The target is a NusG-like N-terminal domain-containing protein from unclassified Euryarchaeota, and the binder is a 115-residue nanobody. No experiment stands behind the structures or outcomes given here; all are computed predictions.

Target sequence: MDDRNLWILSYDVDGRDRSTASRVCHLIFGRKNTTTEAGITKPYEQAGFIHRPGVVWVGQSVLILPRGDAMELRRRLEGMGVSVGLGRLTIGDPDLTVFRRRRRRGTSS

Starting design: QLQLVESGGGLVQAGGSMRLSCAASRNIRKDMVGWHRQAPGKQRELVAKIIRSVTLLADSVKGRFTISRDNTKNTVYLQMNSLKVEDTAVYYCAAEDLFEGLTYWGQGTQVTVSS

Predicted structure:
Amino acid sequence: MDDRNLWILSYDVDGRDRSTASRVCHLIFGRKNTTTEAGITKPYEQAGFIHRPGVVWVGQSVLILPRGDAMELRRRLEGMGVSVGLGRLTIGDPDLTVFRRRRRRGTSS
Amino acid sequence: QLQLVESGGGLVQAGGSMRLSCAASRNIRKDMVGWHRQAPGKQRELVAKIIRSVTLLADSVKGRFTISRDNTKNTVYLQMNSLKVEDTAVYYCAAEDLFEGLTYWGQGTQVTVSS
Repeated sequence: MDDRNLWILSYDVDGRDRSTASRVCHLIFGRKNTTTEAGITKPYEQAGFIHRPGVVWVGQSVLILPRGDAMELRRRLEGMGVSVGLGRLTIGDPDLTVFRRRRRRGTSS
Repeated sequence: QLQLVESGGGLVQAGGSMRLSCAASRNIRKDMVGWHRQAPGKQRELVAKIIRSVTLLADSVKGRFTISRDNTKNTVYLQMNSLKVEDTAVYYCAAEDLFEGLTYWGQGTQVTVSS
């Protein structure tokens, strides 16, 4: 598969705005949640952008992802008042398998 | 406005090493900074990029070149090892302000690799 039409997305959220930061985190990384329907509480998972094919979080509020996903994520982040930067990757096939094996090293404890 | 000044180019023998510097007139911590090169009679090609802690290298230079930066000096480096004659080119630094969508270019520095 040719991944050369990948984009890089950087976003900048004020960590002191905890509500927006939480919403951004759920949008990108997903969450486990519950819903109540007719008096019954059911678990469900909300997938984040990192669960989509070809989307890679590379740390420090930076993602590499396909064009369509980048445009959608930009729209949704901007709808939350989050500043977004975009750039096109025009260099060969980056070795994204290295990032997956490192599992976004900025999040390991 | 952002000004970029490349330095460190010159003449080097094949198999040698050289480090290019790209000094910026402002903080470029959030910018995507890249090195491009243009050999005589060829189109300019991207060699390396860095954004935050993420680095990307063209296949032709993987294992030989490294890109890094020093944010306290607003400077991005291209370390070039095991140089080949085909690396001969003018090397340009470019910084992309991803948030404003603007790209700034330096004037270039000549790298000549002799056999």

Residues are numbered sequentially along each chain, without an antibody numbering scheme. In the starting design, CDR1 pairs Lys30 with target Asp12 in a salt bridge and rests Met32 on target Ile8. In CDR2, Ile51 meets target Ile8, Arg52 lies against target Gln60 and Val62, and Val54 touches target Val58. Binder Leu56 covers the target's loop residues Leu89, Ile91 and Pro94, while framework Leu46 also reaches Ile91. CDR3 lays Leu98 and Phe99 against the target's strands. Each mutant is made from, and compared with, the best design so far, called the working design.

Problem: Binder Phe99 lies against target Ser10, Asp12, Ser83, Val84 and Gly85. How does the F99Y mutant compare with the starting design?

Solution: It probably underperforms, so Phe99 stays. The mutant cannot be placed reliably on the target. The added hydroxyl may be hard to accommodate where the ring sits close to the strands.

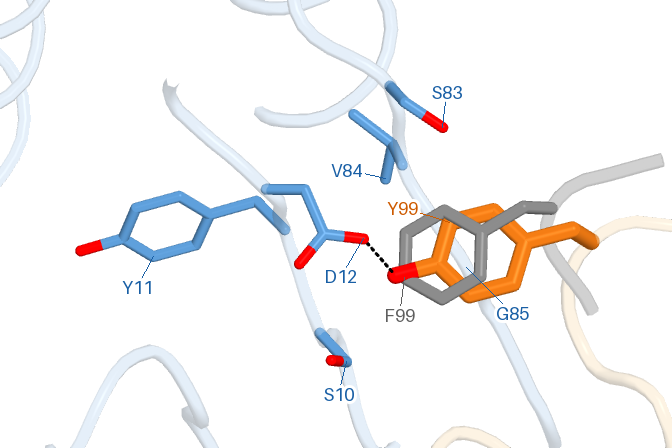
F99Y is shown with the old side chain in gray, the new one in orange, and target Ser10, Tyr11, Asp12, Ser83, Val84 and Gly85 in blue. Throughout, dashed lines are the polar contacts of just the one model drawn; the text counts only contacts that most of the models share.

Problem: Binder Leu56 contacts target Leu89, Ile91 and Pro94, binder Leu57 grazes Ile91, and binder Glu100 and Leu102 make no lasting contact. Can L56V, L57Y, E100R and L102E together be regarded as beneficial?

Solution: Yes, they are predicted to help, and this mutant becomes the working design. Val56 keeps the same loop partners, Tyr57 brushes target Ile91 and Gly92, and Arg100 and Glu102 have no regular partner. The contacts do not explain the gain, and no single mutation can take the credit.

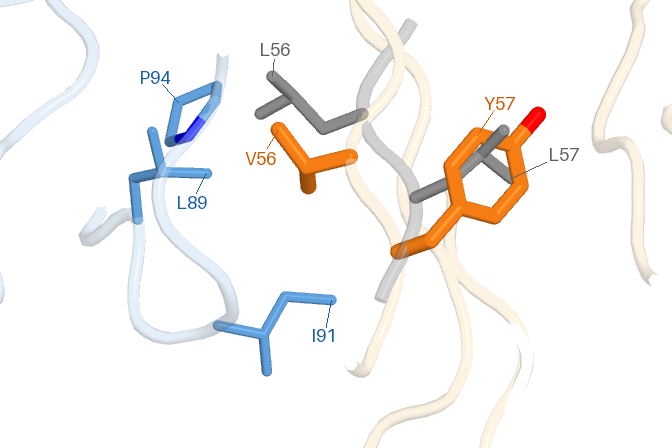
L56V and L57Y appear beside target Leu89, Ile91 and Pro94.

Problem: Binder Leu98 rests on target Gly85 and Leu86, and its backbone hydrogen-bonds to that of Leu86. Does L98I improve, impair or maintain binding?

Solution: It is predicted to impair binding severely, and no dependable pose emerges. Isoleucine branches closer to the backbone than leucine, which may spoil the fit against the target strand.

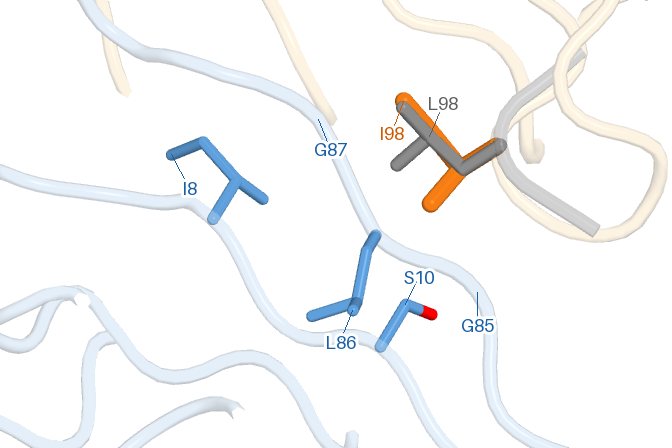
L98I is laid onto the working design's pose near target Gly85, Leu86 and Gly87.

Problem: Binder Ile51 touches target Ile8. How does I51Y affect the binder?

Solution: The mutant probably outperforms the working design, and replaces it. Tyr51 keeps Ile8, reaches target Ser10 and Val62, and hydrogen-bonds to Ser10. Binder Val54 gains target Ile8, while binder Arg52 and Phe99 loosen from target Val62 and Tyr11, respectively. A ring tipped with a hydroxyl seems well suited to this mixed nonpolar and polar patch.

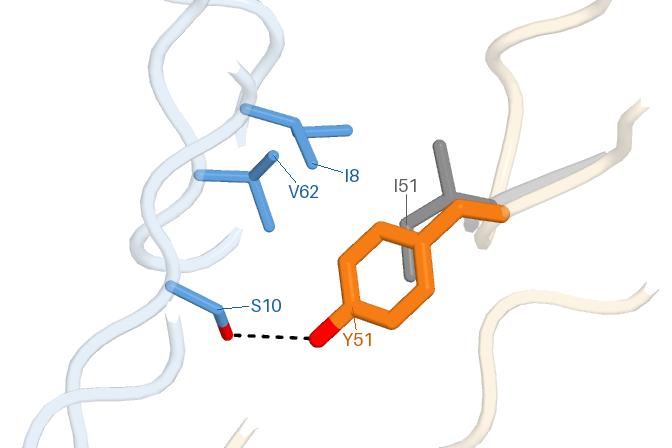
I51Y is shown with target Ile8, Ser10 and Val62.

Problem: Binder Tyr51 now spans target Ile8, Ser10 and Val62. Can Y51L be regarded as beneficial for engaging the target?

Solution: No, it is predicted to be highly detrimental. Leu51 retains only Ile8 and the pose shifts, with binder Met32 losing target Gly87 and binder Val54 losing Ile8. Leucine presumably falls short because it has neither tyrosine's reach nor its hydroxyl.

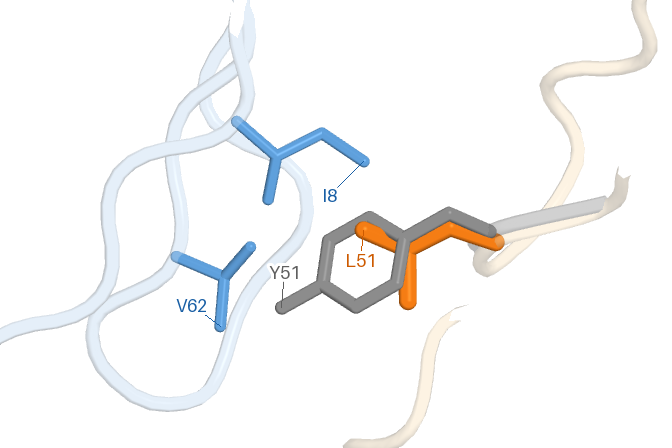
Y51L is shown near target Ile8 and Val62, with the old binder laid onto the new pose.

Problem: Binder Tyr51 bonds to target Ser10, and binder Arg52 skims target Ser10, Gln60 and Val62. Binder Val54 sits among target Ile8, Val58, Ile64 and Phe99, while the binder's own Phe99 covers target Ser10 and Ser83 to Gly85. Do Y51G, R52K, V54P and F99Y together improve, impair or maintain binding?

Solution: They are expected to impair it greatly, leaving the pose uncertain. F99Y is already unfavorable alone, and losing the Tyr51 ring or putting glycine and proline into CDR2 could add to the damage.

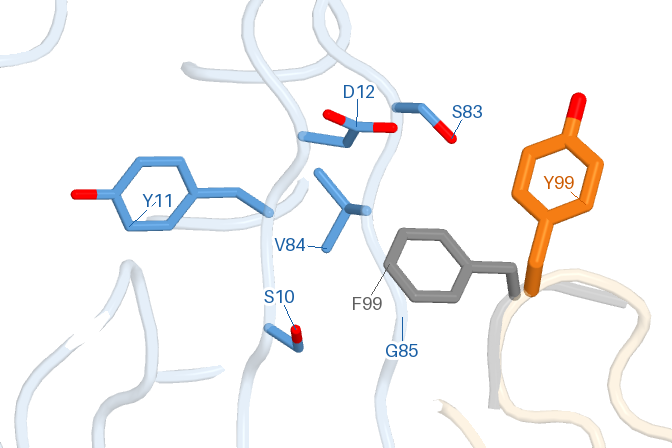
F99Y from this mutant is laid onto the working design's pose near target Ser10, Asp12 and Ser83 to Gly85.

Problem: Binder Phe99 contacts target Ser10, Ser83, Val84 and Gly85. How does F99Q compare with the working design?

Solution: It probably underperforms by a wide margin. Gln99 hydrogen-bonds to Ser83 but gives up the ring's packing. Binder Tyr51 also loses its contact and bond with Ser10, and binder Val54 leaves target Ile8. A new polar bond apparently cannot replace a broad, flat ring.

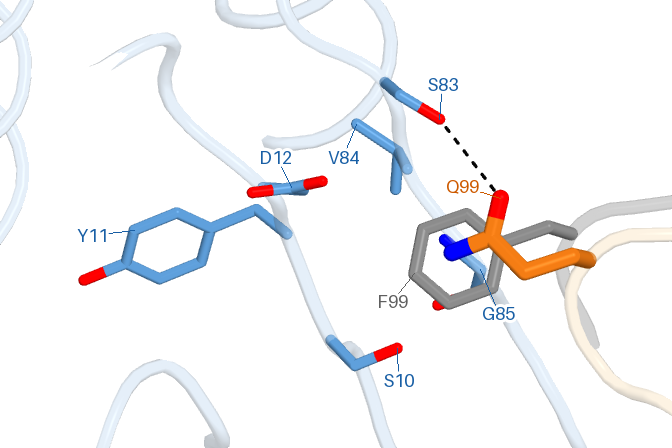
F99Q appears with target Ser10 to Asp12 and Ser83 to Gly85.

Problem: Binder Asp31 has no consistent partner on the target. Can D31Y be regarded as beneficial?

Solution: No, it is predicted to be inconsequential, and Asp31 stays. Tyr31 finds no partner either, which likely explains why so large a chemical change matters so little.

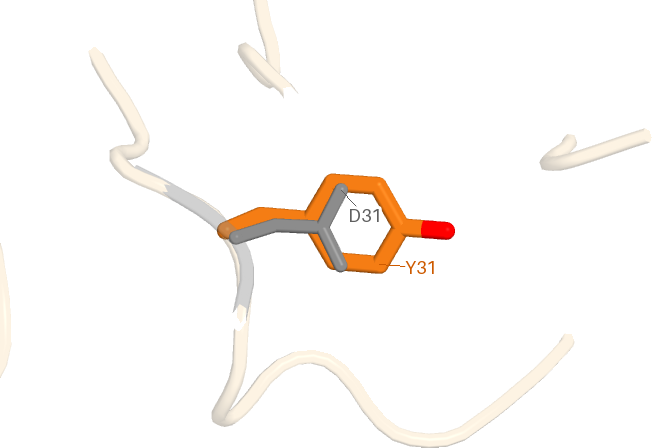
D31Y is shown with no target residue close enough to draw.

Problem: Binder Leu98 lies along target Gly85 and Leu86. Does L98F improve, impair or maintain binding?

Solution: The prediction is a large impairment, with no trustworthy placement. A rigid ring may not fit where the two backbones must approach closely enough to hydrogen-bond.

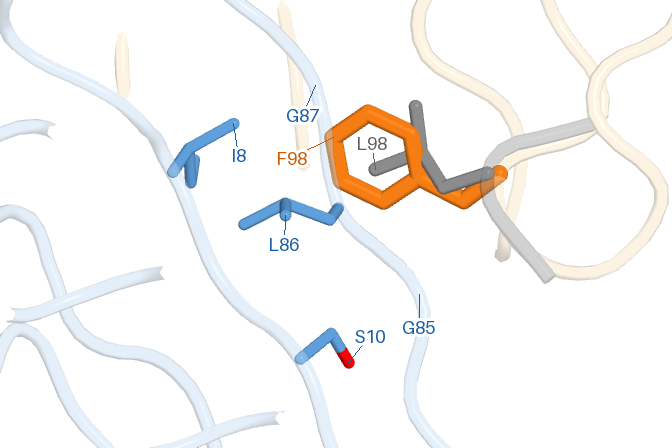
L98F is shown among target Ile8, Ser10 and Gly85 to Gly87.

Problem: Binder Leu98 pairs its backbone with target Leu86 and touches Gly85. How does L98W affect the binder?

Solution: The mutant probably falls far behind the working design. Its contacts cannot be assigned with confidence, but tryptophan's fused rings are plausibly too bulky for the space leucine fills.

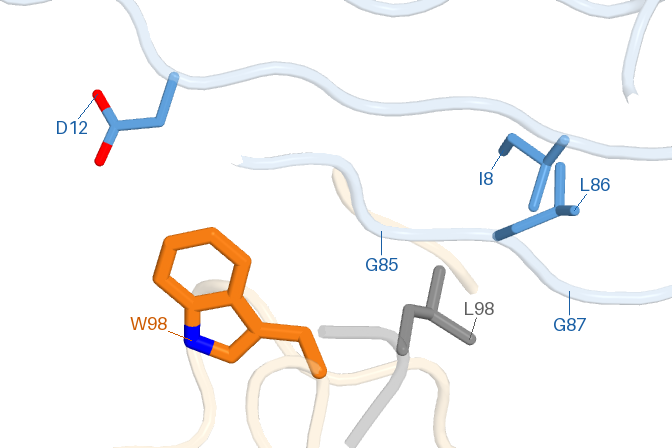
L98W is overlaid on the working design's pose beside target Ile8, Asp12 and Gly85 to Gly87.

Problem: Can L98H, replacing the same leucine over target Gly85 and Leu86, be regarded as beneficial?

Solution: No, it is computed to be strongly detrimental, and the pose is unresolved. Histidine is flat and polar, so it may match neither the shape nor the nonpolar character needed here.

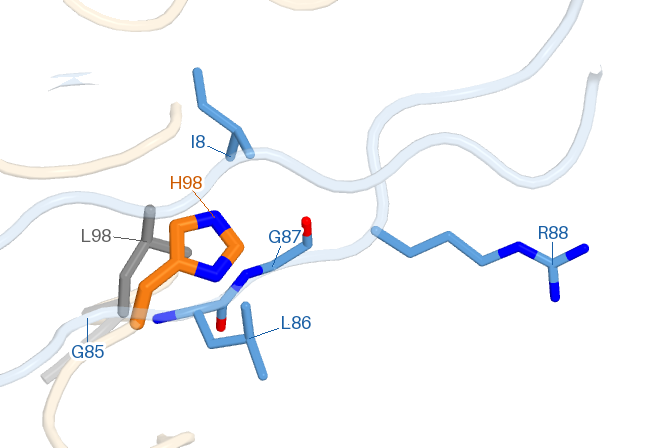
L98H is laid onto the working design's pose near target Ile8 and Gly85 to Arg88.

Problem: Binder Val54 nestles among the target's Ile8, Val58, Ile64 and Phe99. Does V54W improve, impair or maintain binding?

Solution: It is predicted to impair binding. Trp54 keeps those partners and adds target Leu89, but binder Val56 loses Leu89, binder Met32 loses target Gly87, and binder Lys49 loses its hydrogen bond to the backbone of target Arg88. The larger side chain seems to gain its contact at the expense of the surrounding interface.

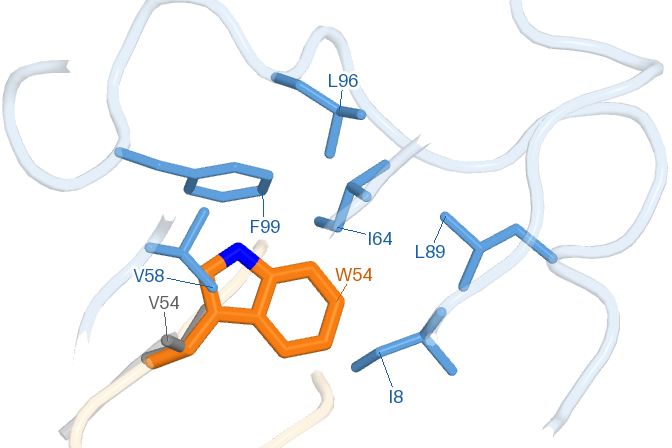
V54W is shown with target Ile8, Val58, Ile64, Leu89 and Phe99, with the old binder laid onto the new pose.

Problem: Binder Lys30, paired with target Asp12 at the start, has no persistent contact in the working design. How does K30Y compare?

Solution: It probably underperforms. Tyr30 only grazes Asp12, and although binder Arg52 gains a hydrogen bond to target Gln60, binder Leu46 loses target Ile91. A positive charge near Asp12 may be useful even without a stable salt bridge.

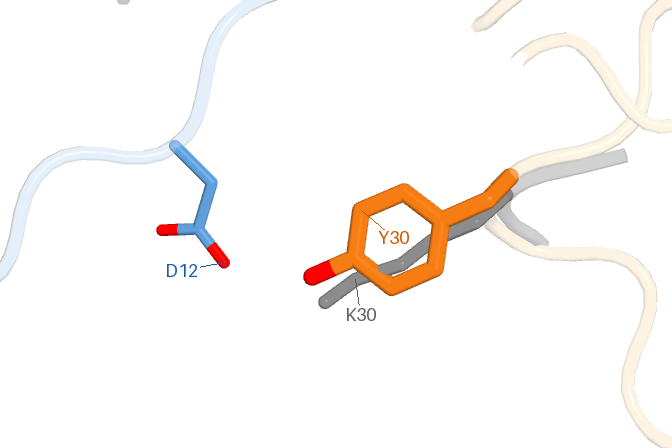
K30Y appears beside target Asp12.

Problem: Binder Ser53 lightly brushes the target's Val58 and Phe99. Can S53L be regarded as beneficial?

Solution: No, predicted binding is about the same, and Ser53 is kept. Leu53 settles on no target residue, so its extra nonpolar surface apparently goes unused.

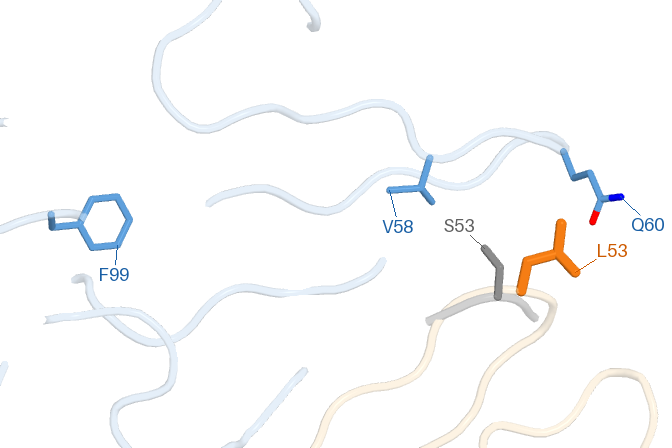
S53L is shown near target Val58, Gln60 and Phe99.

Problem: Binder Tyr51 lies on target Ile8, Ser10 and Val62 and hydrogen-bonds to Ser10. Does Y51W improve, impair or maintain binding?

Solution: It is expected to impair binding sharply, and no reliable pose is found. An aromatic ring alone seems insufficient, since tryptophan is wider than tyrosine and lacks its hydroxyl.

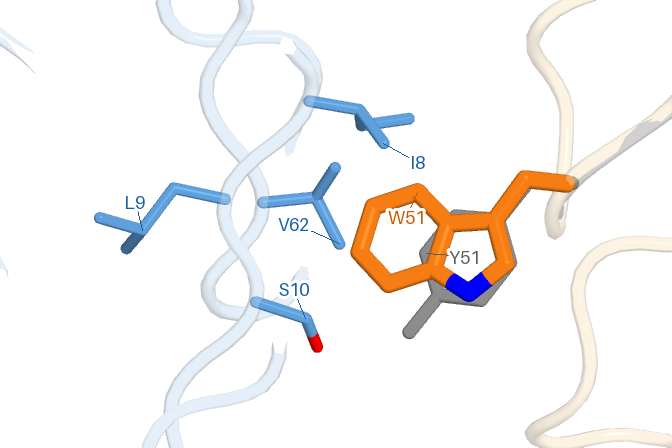
Y51W is overlaid on the working design's pose with target Ile8, Leu9, Ser10 and Val62.

Problem: Binder Lys30 lacks a regular target partner. How does K30R compare with the working design?

Solution: It probably performs better, and is carried forward as the working design. Arg30 forms a salt bridge with target Asp12, as does neighboring binder Arg29, and binder Ser53 settles against target Phe99. Arginine's longer reach and broad charged tip likely engage the carboxylate more steadily than lysine does.

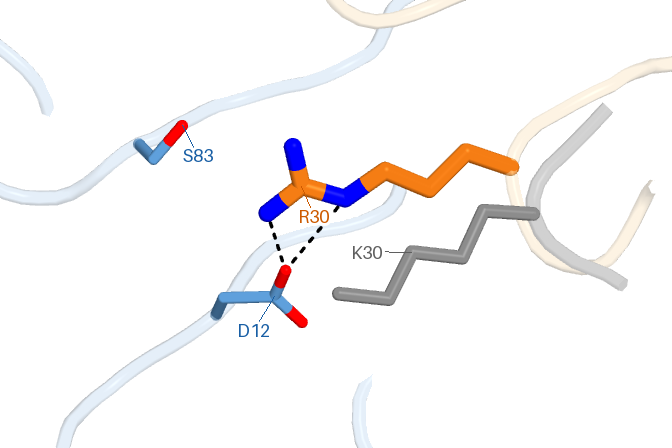
K30R is shown with target Asp12 and Ser83.

Problem: Binder Leu98 still contacts target Gly85 and Leu86, with a backbone bond to the latter. Can L98T be regarded as beneficial?

Solution: No, it is predicted to be very harmful, and the binder's position becomes uncertain. Threonine is shorter, polar and branched near the backbone, so it probably cannot reproduce leucine's fit.

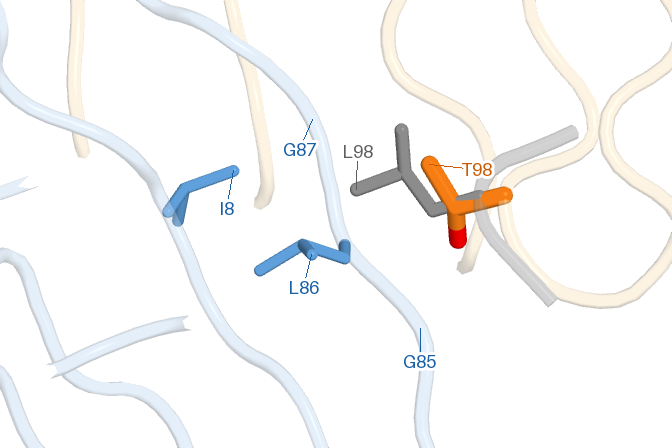
L98T is laid onto the working design's pose beside target Ile8 and Gly85 to Gly87.

Problem: Binder Tyr51 covers target Ile8, Ser10 and Val62, and binder Arg52 skims target Ser10, Gln60 and Val62. Binder Ser53 meets target Phe99, and binder Val56 meets target Leu89 and Ile91. Do Y51L, R52D, S53G and V56L together improve, impair or maintain binding?

Solution: They are predicted to impair it heavily, with no clear pose. Y51L is very damaging alone in an earlier working design and is a plausible contributor, but the shares cannot be separated here.

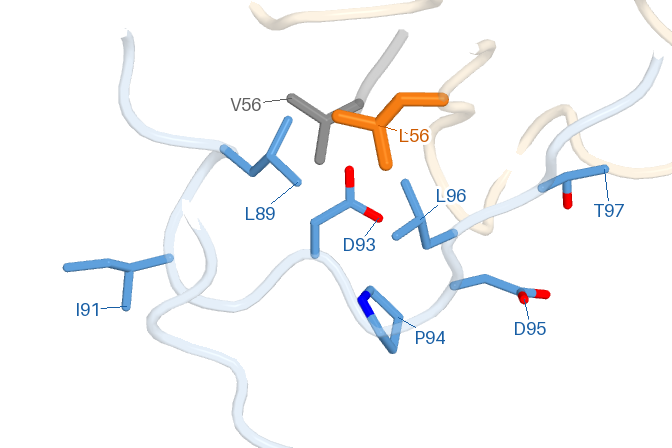
V56L from this mutant appears with target Leu89, Ile91 and Asp93 to Thr97.

Problem: Binder Arg29 pairs with target Asp12, and binder Lys49 bonds to the backbone of target Arg88. Binder Arg52 grazes target Ser10, Gln60 and Val62, while binder Phe99 covers target Ser10, Asp12 and Ser83 to Gly85. How do R29N, K49D, R52Y and F99Y together affect the binder?

Solution: The mutant probably underperforms badly, and it cannot be positioned with confidence. It may forfeit both the salt bridge and the hydrogen bond while also carrying the unfavorable Tyr99, though no one mutation can be blamed.

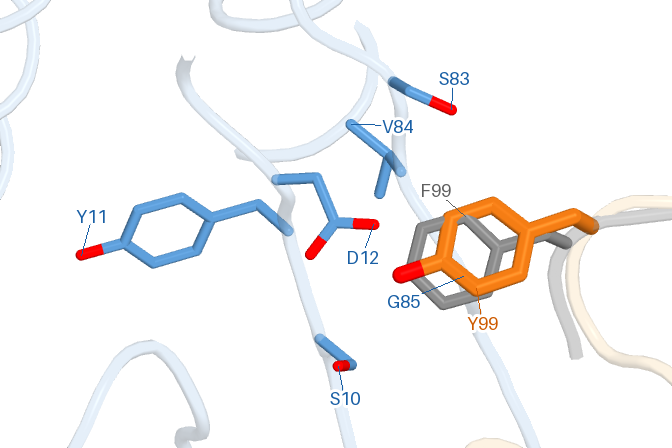
F99Y from this mutant is overlaid on the working design's pose near target Ser10 to Asp12 and Ser83 to Gly85.

The best design overall carries K30R, I51Y, L56V, L57Y, E100R and L102E. It is predicted to bind far better than the starting design, and its interface is modelled with confidence.

Final design: QLQLVESGGGLVQAGGSMRLSCAASRNIRRDMVGWHRQAPGKQRELVAKIYRSVTVYADSVKGRFTISRDNTKNTVYLQMNSLKVEDTAVYYCAAEDLFRGETYWGQGTQVTVSS

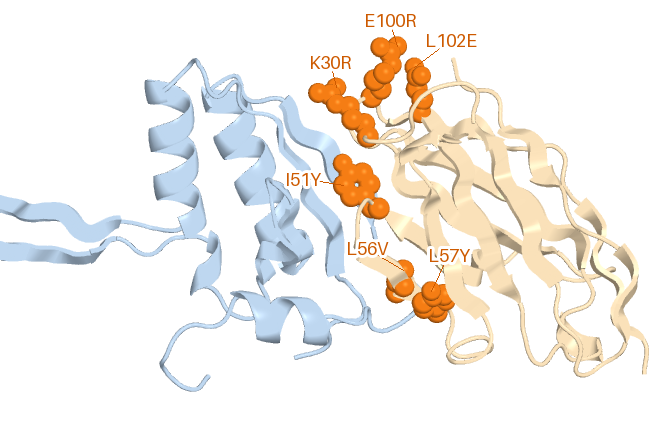
The whole final complex is shown with the target in pale blue, the binder in pale orange, and the side chains that differ from the start as orange spheres.

Against this target, the predictions favor a binder that fits the strands closely through positions 51, 98 and 99. Tyrosine at 51 covers target Ile8 and Val62 while bonding to Ser10, and does better than isoleucine, leucine or tryptophan. Leucine at 98 supports backbone pairing with target Leu86, whereas isoleucine, threonine, histidine, phenylalanine and tryptophan all fare far worse. Phenylalanine at 99 lies over target Ser83 to Gly85 and is preferred to the more polar tyrosine and glutamine.

Around this core, the predictions favor arginine at binder position 30, facing target Asp12 alongside binder Arg29, and a compact valine at 54 in the target's nonpolar patch. The best model also keeps binder Leu46 and Val56 on the loop around target Ile91, binder Met32 on target Ile8 and Gly87, and binder Lys49 bonded to the backbone of target Arg88. The larger side chains tried at binder positions 31 and 53 offer no predicted gain. The changes to avoid are tryptophan at 54, loss of the positive charge at 30, and even conservative-looking replacements of binder Tyr51, Leu98 or Phe99.